Designing a nanobody against a Streblomastix strix SH3 domain-containing protein

The target is an SH3 domain-containing protein from Streblomastix strix, or possibly one domain of it: MSISSEYFEAIADYRGVKGDANYIAVMKGDVVRLIKKDKEWLTVQKDGDIGKVPKGILIQKENKISSEDIIGYN

The starting nanobody, numbered sequentially along its chain: EVQLVESGGGLVQPGGSLTLSCAASGFTVSSYAMAWYRQAPGKKRELVAAILRGDSIYYMDSVKGRFTISRDNAKNSVYLQMNSLRAEDTAVYYCARSGYGYSDRSSWGQGTLVTVSS

Here is the predicted structure of the unmutated complex.
Amino acid sequence: MSISSEYFEAIADYRGVKGDANYIAVMKGDVVRLIKKDKEWLTVQKDGDIGKVPKGILIQKENKISSEDIIGYN
Amino acid sequence: EVQLVESGGGLVQPGGSLTLSCAASGFTVSSYAMAWYRQAPGKKRELVAAILRGDSIYYMDSVKGRFTISRDNAKNSVYLQMNSLRAEDTAVYYCARSGYGYSDRSSWGQGTLVTVSS
């Protein structure tokens, strides 16, 4: 699998899952690099952290994330 | 104490191969996302390869098919097999353990220099 050149911005905080290093924390406003898209998760890289963040709290830096993704993350 | 110690760097001709090793202590490599980064002089550090807890593996485009990341849980180590090396692969290579949560930051090794030159 290839590492993407796409970047996303967090529109809300996510704290990860306590005790599970598959999931990483992001703060609102953080810019992250896309590694892989899944149905409900993006695997992203933030500095030295790599892991899953909910798709619904990330928008593409070019502001092209669909409204269904955002609405579905309520 | 989390420690990561890289080794295996050196001088190699274009088309050659090297194996980088990363010996970890203070944590279990299978419990974290592990990655290799590299930084060439005057350039930003970039993610080269990652292996996640579920053994999903990702490579940057320019190394895909040439580099292989792996881990050996019995030796608590991570490796980067680098084949078909090119001059643009010249960099200091770092092993990193991903953090998780906002209070557990990533950990980095000291780096090992790879020089690809004829």

All structures and binding effects described here are computed predictions, not measurements.

Q: The binder's Ser56, in CDR2, has no lasting contact with the target. What's the verdict on S56D?

A: Neutral. Predicted binding is essentially unchanged, so the starting design remains the current lead. Asp56 forms a salt bridge with the target's Lys36, but the pairing may only repay the cost of drawing these charges away from water.

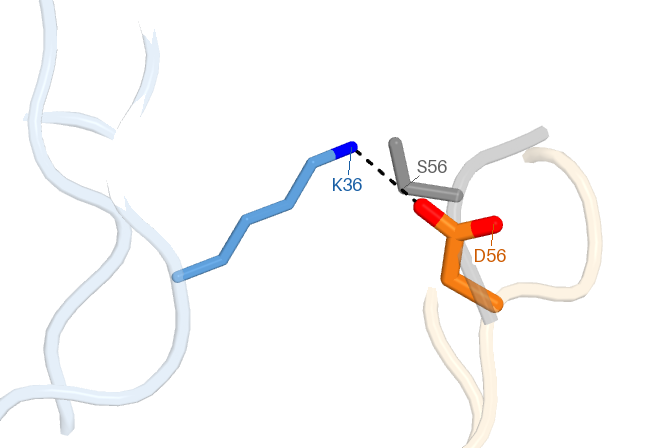
S56D beside target Lys36, with the old side chain in gray, the new one in orange and the target residue in blue. Dashes in these pictures mark polar contacts in a single prediction; only those that persist from model to model count as bonds in the text.

Q: The binder's Tyr58, in CDR2, rests against target Met1, Ile35 and Lys36, and its Tyr102, in CDR3, against target Arg15. How does a variant with Y58I and Y102A stack up against the current lead?

A: Roughly level in predicted binding, and neither swap is kept. Ile58 meets target Lys36 and Thr43, while Ala102 has no consistent partner. The binder also sits differently, which may offset the loss of the rings.

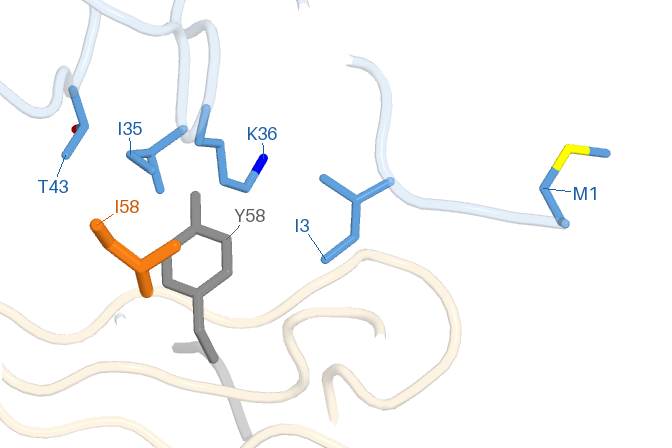
Y58I with target Met1, Ile3, Ile35, Lys36 and Thr43.

Q: Ser106, in CDR3, lies against the target's Gly48. Does S106P help or hurt?

A: Neither, by prediction, so the lead stands. Pro106 reaches target Asp49 as well as Gly48, apparently too small an addition to matter alone.

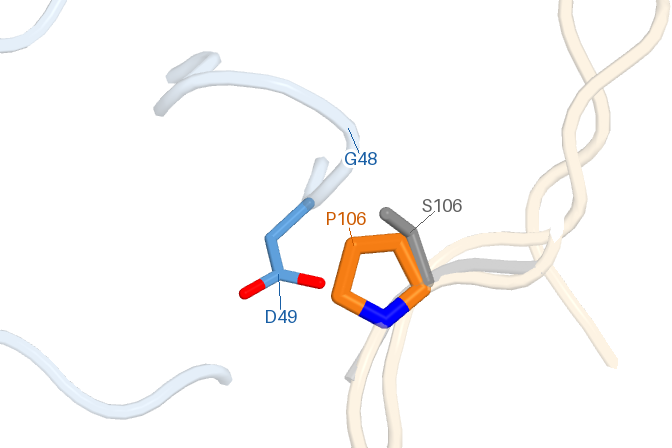
S106P with target Gly48 and Asp49.

Q: Ala33, in CDR1, just grazes the target's Ile50. Does A33Q strengthen or weaken the complex?

A: It weakens the modelled complex, and alanine stays. The variant cannot be placed reliably, so its contacts are unknown. A long, polar glutamine plausibly fits poorly beside that hydrophobic isoleucine.

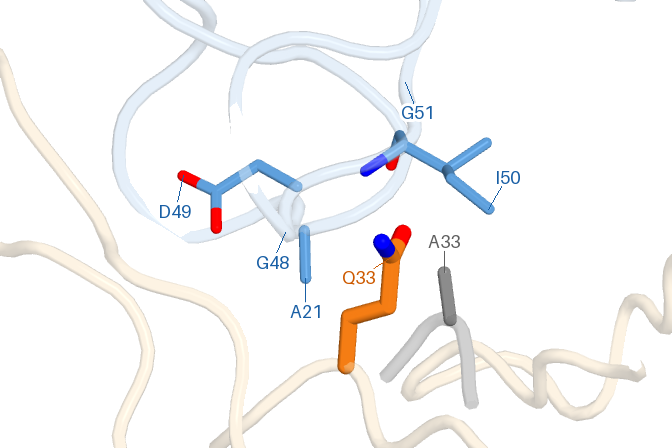
A33Q with target Ala21, Gly48, Asp49, Ile50 and Gly51.

Q: Return to the binder's Tyr102, which leans on target Arg15. Does binding rise after Y102L?

A: No, predicted binding falls, and the swap is dropped. No dependable binding arrangement emerges. A flat aromatic ring may suit arginine in a way leucine cannot; the earlier alanine was tolerated, but alongside another swap and in a different pose.

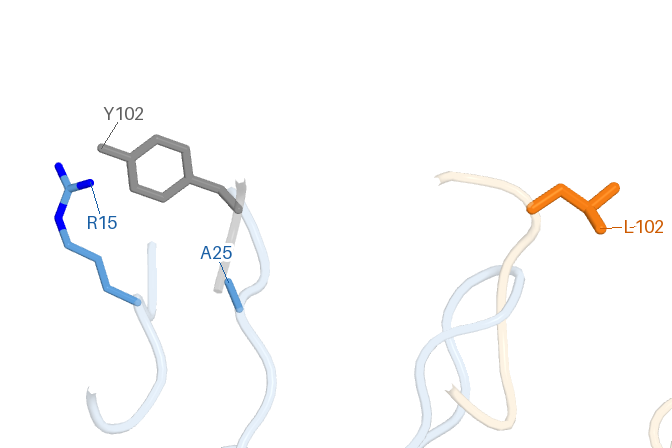
Y102L laid onto the earlier design's pose, with target Arg15 and Ala25.

Q: In CDR3, Asp104 has no regular target partner, and Ser106 touches target Gly48. What consequence do D104T and S106P together have for binding?

A: Predicted binding becomes stronger, and this variant is now the current lead. Thr104 still makes no lasting contact, while Pro106 again adds target Asp49. Since proline alone was neutral, D104T seems to matter, either by itself or in partnership with it, perhaps through the loop's shape or charge.

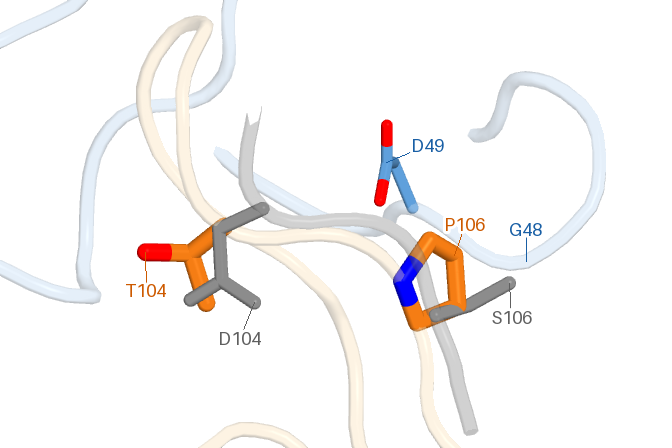
D104T and S106P with target Gly48 and Asp49.

Q: Ile57, in CDR2, only brushes the target's Met1. What's the verdict on I57T?

A: Favourable: computed binding improves, and Thr57 joins the lead. The smaller, more polar side chain touches that methionine just as faintly, so the contacts do not explain the gain.

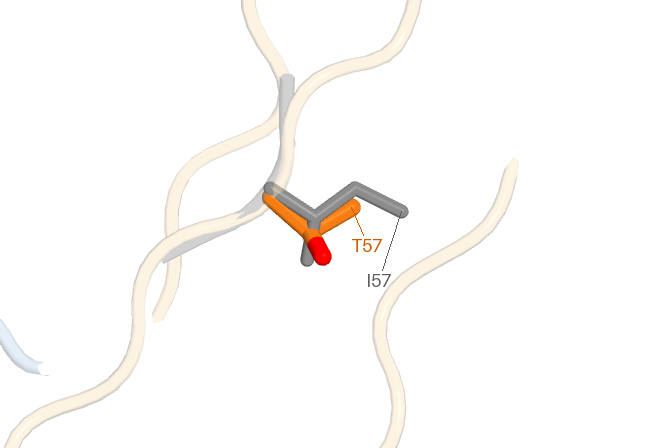
I57T, with no target residue close enough to be drawn.

Q: Ser103, in CDR3, makes no persistent contact with the target. How does the S103D variant compare with the current lead?

A: Ahead of it in predicted binding, so it takes over. Asp103 comes just within reach of target Lys18, suggesting a loose attraction between opposite charges. The gain comes even though binder Leu47 slips off target Ile50, and binder Ser98 and Pro106 off target Asp49.

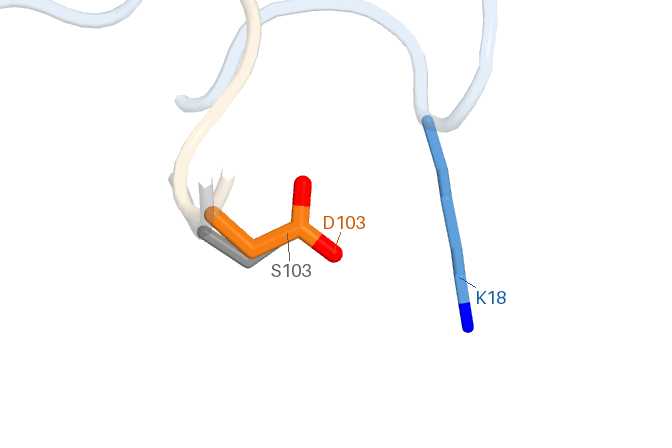
S103D with target Lys18.

Q: Tyr100, in CDR3, lies across the target's Gly19, Asp20 and Ala21. Does Y100L help or hurt?

A: It hurts predicted binding badly, and tyrosine stays. Leu100 reaches only Ala21 of that stretch, and binder Arg53 loses a hydrogen bond to target Asn22. Extra packing by framework Tyr37 and Leu47 does not compensate. The broad ring probably covers this target loop better than a shorter, branched side chain can.

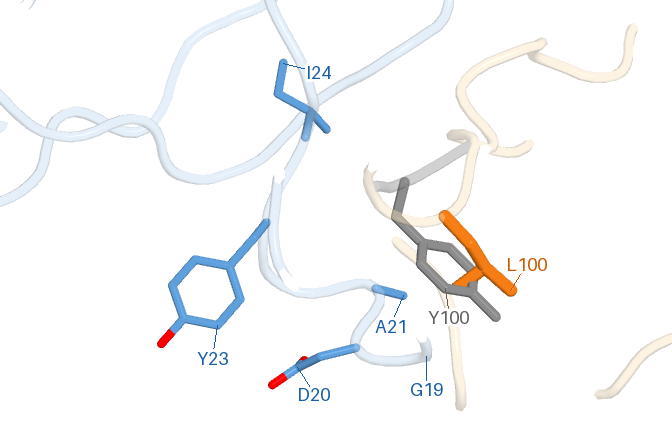
Y100L with target Gly19, Asp20, Ala21, Tyr23 and Ile24.

Q: Arg53, in CDR2, forms a salt bridge with target Asp20, touches Ala21 and Asn22, and hydrogen-bonds to the latter. Binder Tyr102 holds target Arg15 through packing and a backbone hydrogen bond. Do R53L and Y102E together strengthen or weaken the complex?

A: They are predicted to weaken it, and both are set aside. Leu53 retains only target Ala21. Glu102 still lies against target Arg15 and gains a salt bridge to it, but loses the backbone bond. Either swap could be responsible, and a new charge pair evidently guarantees nothing.

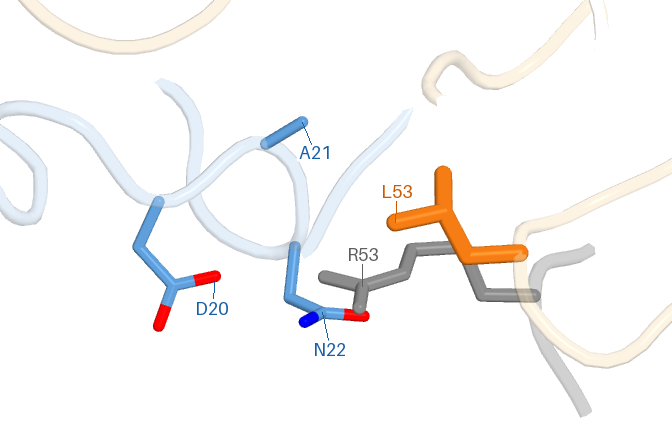
R53L with target Asp20, Ala21 and Asn22.

Q: In the current lead, Tyr58 contacts target Ile35, and binder Tyr100 covers target Gly19 through Ala21. Does binding rise after Y58A and Y100R?

A: No, it falls in the prediction, and the lead is unchanged. Ala58 only skims target Met1, Ile3 and Ile35. Arg100 hydrogen-bonds to the target backbone at Val17, Asp20 and Tyr23, touches Ala21 and Ile24, and uses its own backbone to bond with target Ala25 and Asp49. Meanwhile, binder Gly101 trades its bond to target Tyr23 for one to Asp49, and binder Arg53 loses its bond to target Asn22. The new bonds may not repay the lost aromatic packing, though the swaps cannot be judged separately.

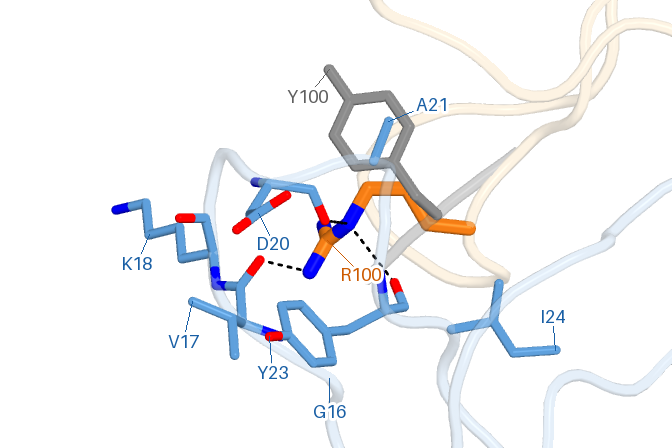
Y100R with target residues including Val17, Asp20, Ala21, Tyr23 and Ile24.

Q: The binder's Arg53 still pairs with target Asp20, touches Ala21 and Asn22, and hydrogen-bonds to that asparagine. What does R53I do to binding?

A: Modelled binding becomes stronger, and Ile53 enters the lead. It gives up the salt bridge and hydrogen bond but stays against both target Ala21 and Asn22, whereas leucine, in its paired variant, reached only Ala21. A compact, beta-branched side chain may supply this packing without the cost of immobilising and partly dehydrating an arginine.

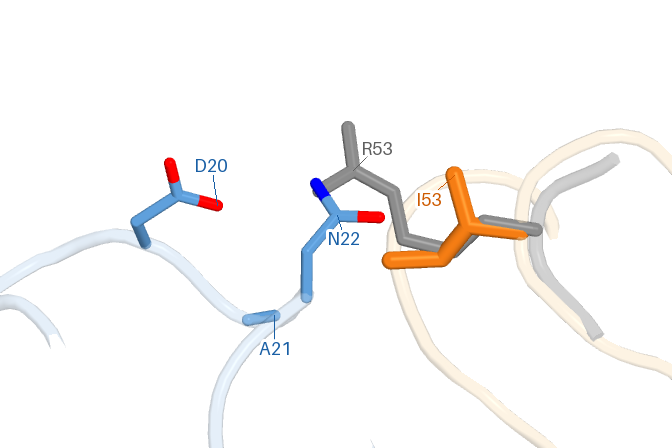
R53I with target Asp20, Ala21 and Asn22.

Q: Tyr32, in CDR1, touches target Ala21, and binder Ile53 sits against target Ala21 and Asn22. What's the verdict on Y32F with I53D?

A: Unfavourable, with far weaker predicted binding, so neither is kept. Phe32 still meets target Ala21, while Asp53 touches target Asn22 and forms a salt bridge with target Lys52. Packing around target Ile50 increases, but binder Leu52 leaves target Ile35, binder Tyr100 leaves target Gly19, and binder Tyr102 loses its backbone bond to target Arg15. An acid near the target's Asp20 may unsettle the fit, although this variant does not isolate that swap.

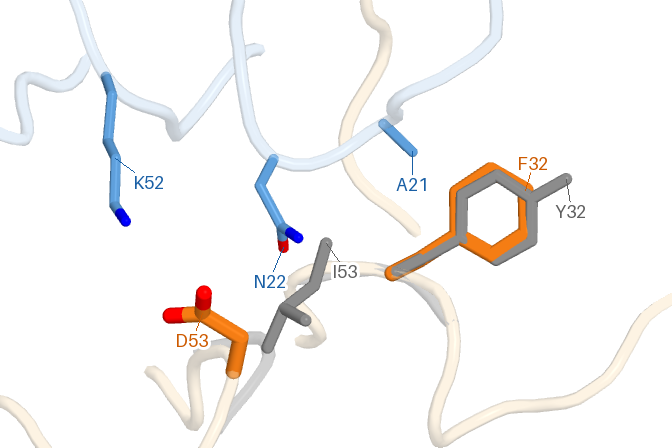
I53D and Y32F with target Ala21, Asn22 and Lys52, the old binder laid onto the new pose.

Q: The backbone of Gly99, in CDR3, hydrogen-bonds to the target's Gly48 backbone and to its Asp49. Does G99L help or hurt?

A: It hurts severely in the prediction, and glycine stays. The variant has no trustworthy placement on the target. Such a close backbone approach probably needs glycine's flexibility or leaves no room for a bulky side chain.

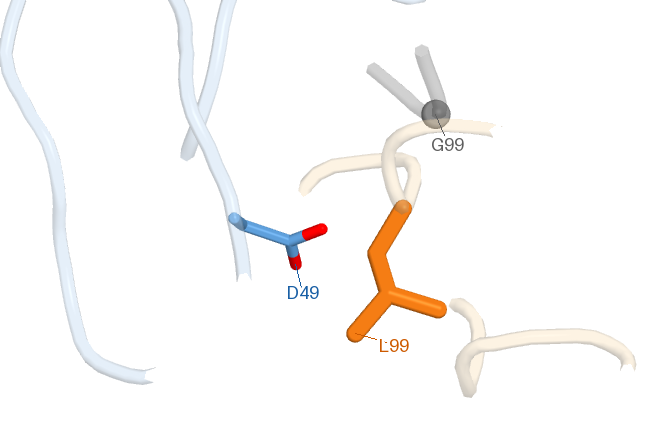
G99L with target Asp49.

Q: Leu52, in CDR2, nestles against the target's Ile35, Lys36 and Thr43. Does L52H strengthen or weaken the complex?

A: It greatly weakens the predicted complex and is discarded. The structure is too uncertain to show new contacts, but histidine's rigid, polar ring may be a poor match for strands that accommodate a hydrophobic leucine.

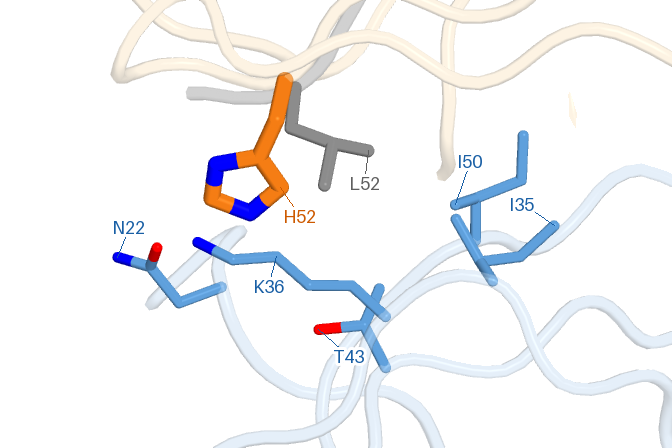
L52H laid onto the earlier design's pose, with target Asn22, Ile35, Lys36, Thr43 and Ile50.

Q: Consider again the binder's Tyr32, resting on target Ala21. Does binding rise after Y32T?

A: No, predicted binding stays about flat, and the lead keeps tyrosine. Thr32 preserves the alanine contact, though binder Tyr100 loses touch with target Gly19. The ring at 32 seems dispensable, which casts more suspicion on I53D in the earlier pair.

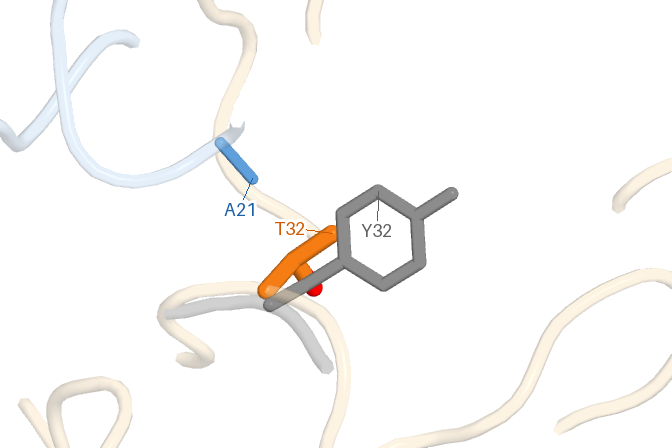
Y32T with target Ala21.

Q: The binder's Tyr102 lies against target Arg15, and their backbones share a hydrogen bond. What consequence does Y102S have?

A: Computed binding becomes much weaker, so tyrosine remains. As with leucine here, no reliable arrangement is found. Serine could in principle make the same backbone bond, which suggests that the ring helps hold the loop in this pose.

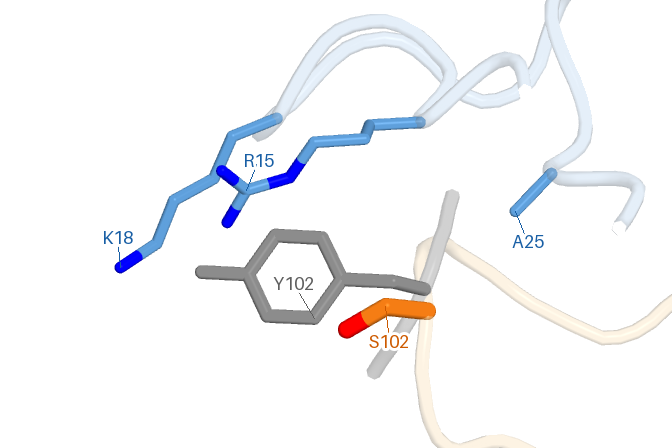
Y102S with target Arg15, Lys18 and Ala25.

Q: In the current lead, Ala33 sits against the target's Ile50. What's the verdict on A33V?

A: Favourable: predicted binding improves, and Val33 is adopted. It keeps the contact with target Ile50, while binder Leu47 regains target Ile3 and Ile50, and binder Tyr58 regains target Met1. In exchange, binder Leu52 leaves target Ile35 and Lys36, and binder Ser56 also leaves that lysine. Valine plausibly adds modest hydrophobic bulk where glutamine was too long or too polar.

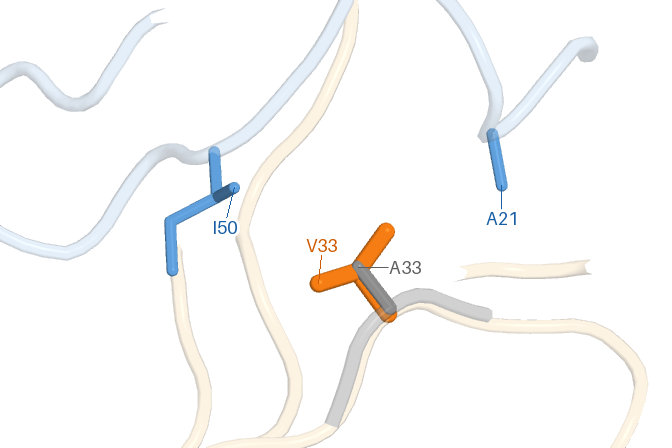
A33V with target Ala21 and Ile50.

That variant is the best overall. It carries A33V, R53I, I57T, S103D, D104T and S106P, has a confidently modelled interface, and is predicted to bind far better than the starting design.

Its sequence: EVQLVESGGGLVQPGGSLTLSCAASGFTVSSYVMAWYRQAPGKKRELVAAILIGDSTYYMDSVKGRFTISRDNAKNSVYLQMNSLRAEDTAVYYCARSGYGYDTRPSWGQGTLVTVSS

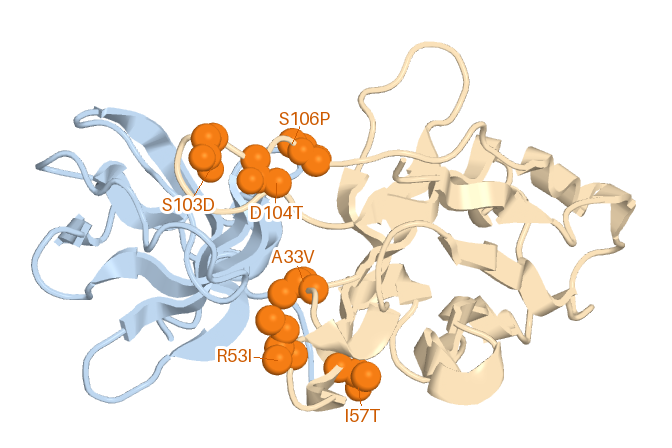
The whole final complex, with the target in pale blue, the binder in pale orange and the side chains that differ from the start as orange spheres.

So what does this target want from a binder? In CDR3, the predictions favour glycine at 99, whose backbone bonds to target Gly48 and Asp49, and tyrosines at 100 and 102, against the target's Gly19 to Ala21 loop and Arg15 respectively. Binder Ser98 and Gly101 add hydrogen bonds to the target backbone. Aspartate at 103, near target Lys18, is also favoured, as are threonine at 104 together with proline at 106 and, in CDR2, threonine at 57, though contacts say little about why.

Elsewhere, the predictions favour compact hydrophobic side chains: valine at 33 against target Ile50, isoleucine at 53 against target Ala21 and Asn22, and leucine over histidine at 52. Position 32 accepts tyrosine or threonine. Binder Leu47, Tyr58, Tyr59, Asp61 and Lys64 hold the target's N-terminus, while framework Tyr37 and Trp108 meet target Asp47 and Gly48, but of these only Tyr58 was varied, and never alone.

The predictions argue against bulk at 99, a long polar residue at 33, loss of the rings at 100 or 102 in this pose, and probably an acid at 53. No variant that adds a salt bridge improves predicted binding, so they favour preserving close packing and backbone hydrogen bonds over trading them for new charge pairs.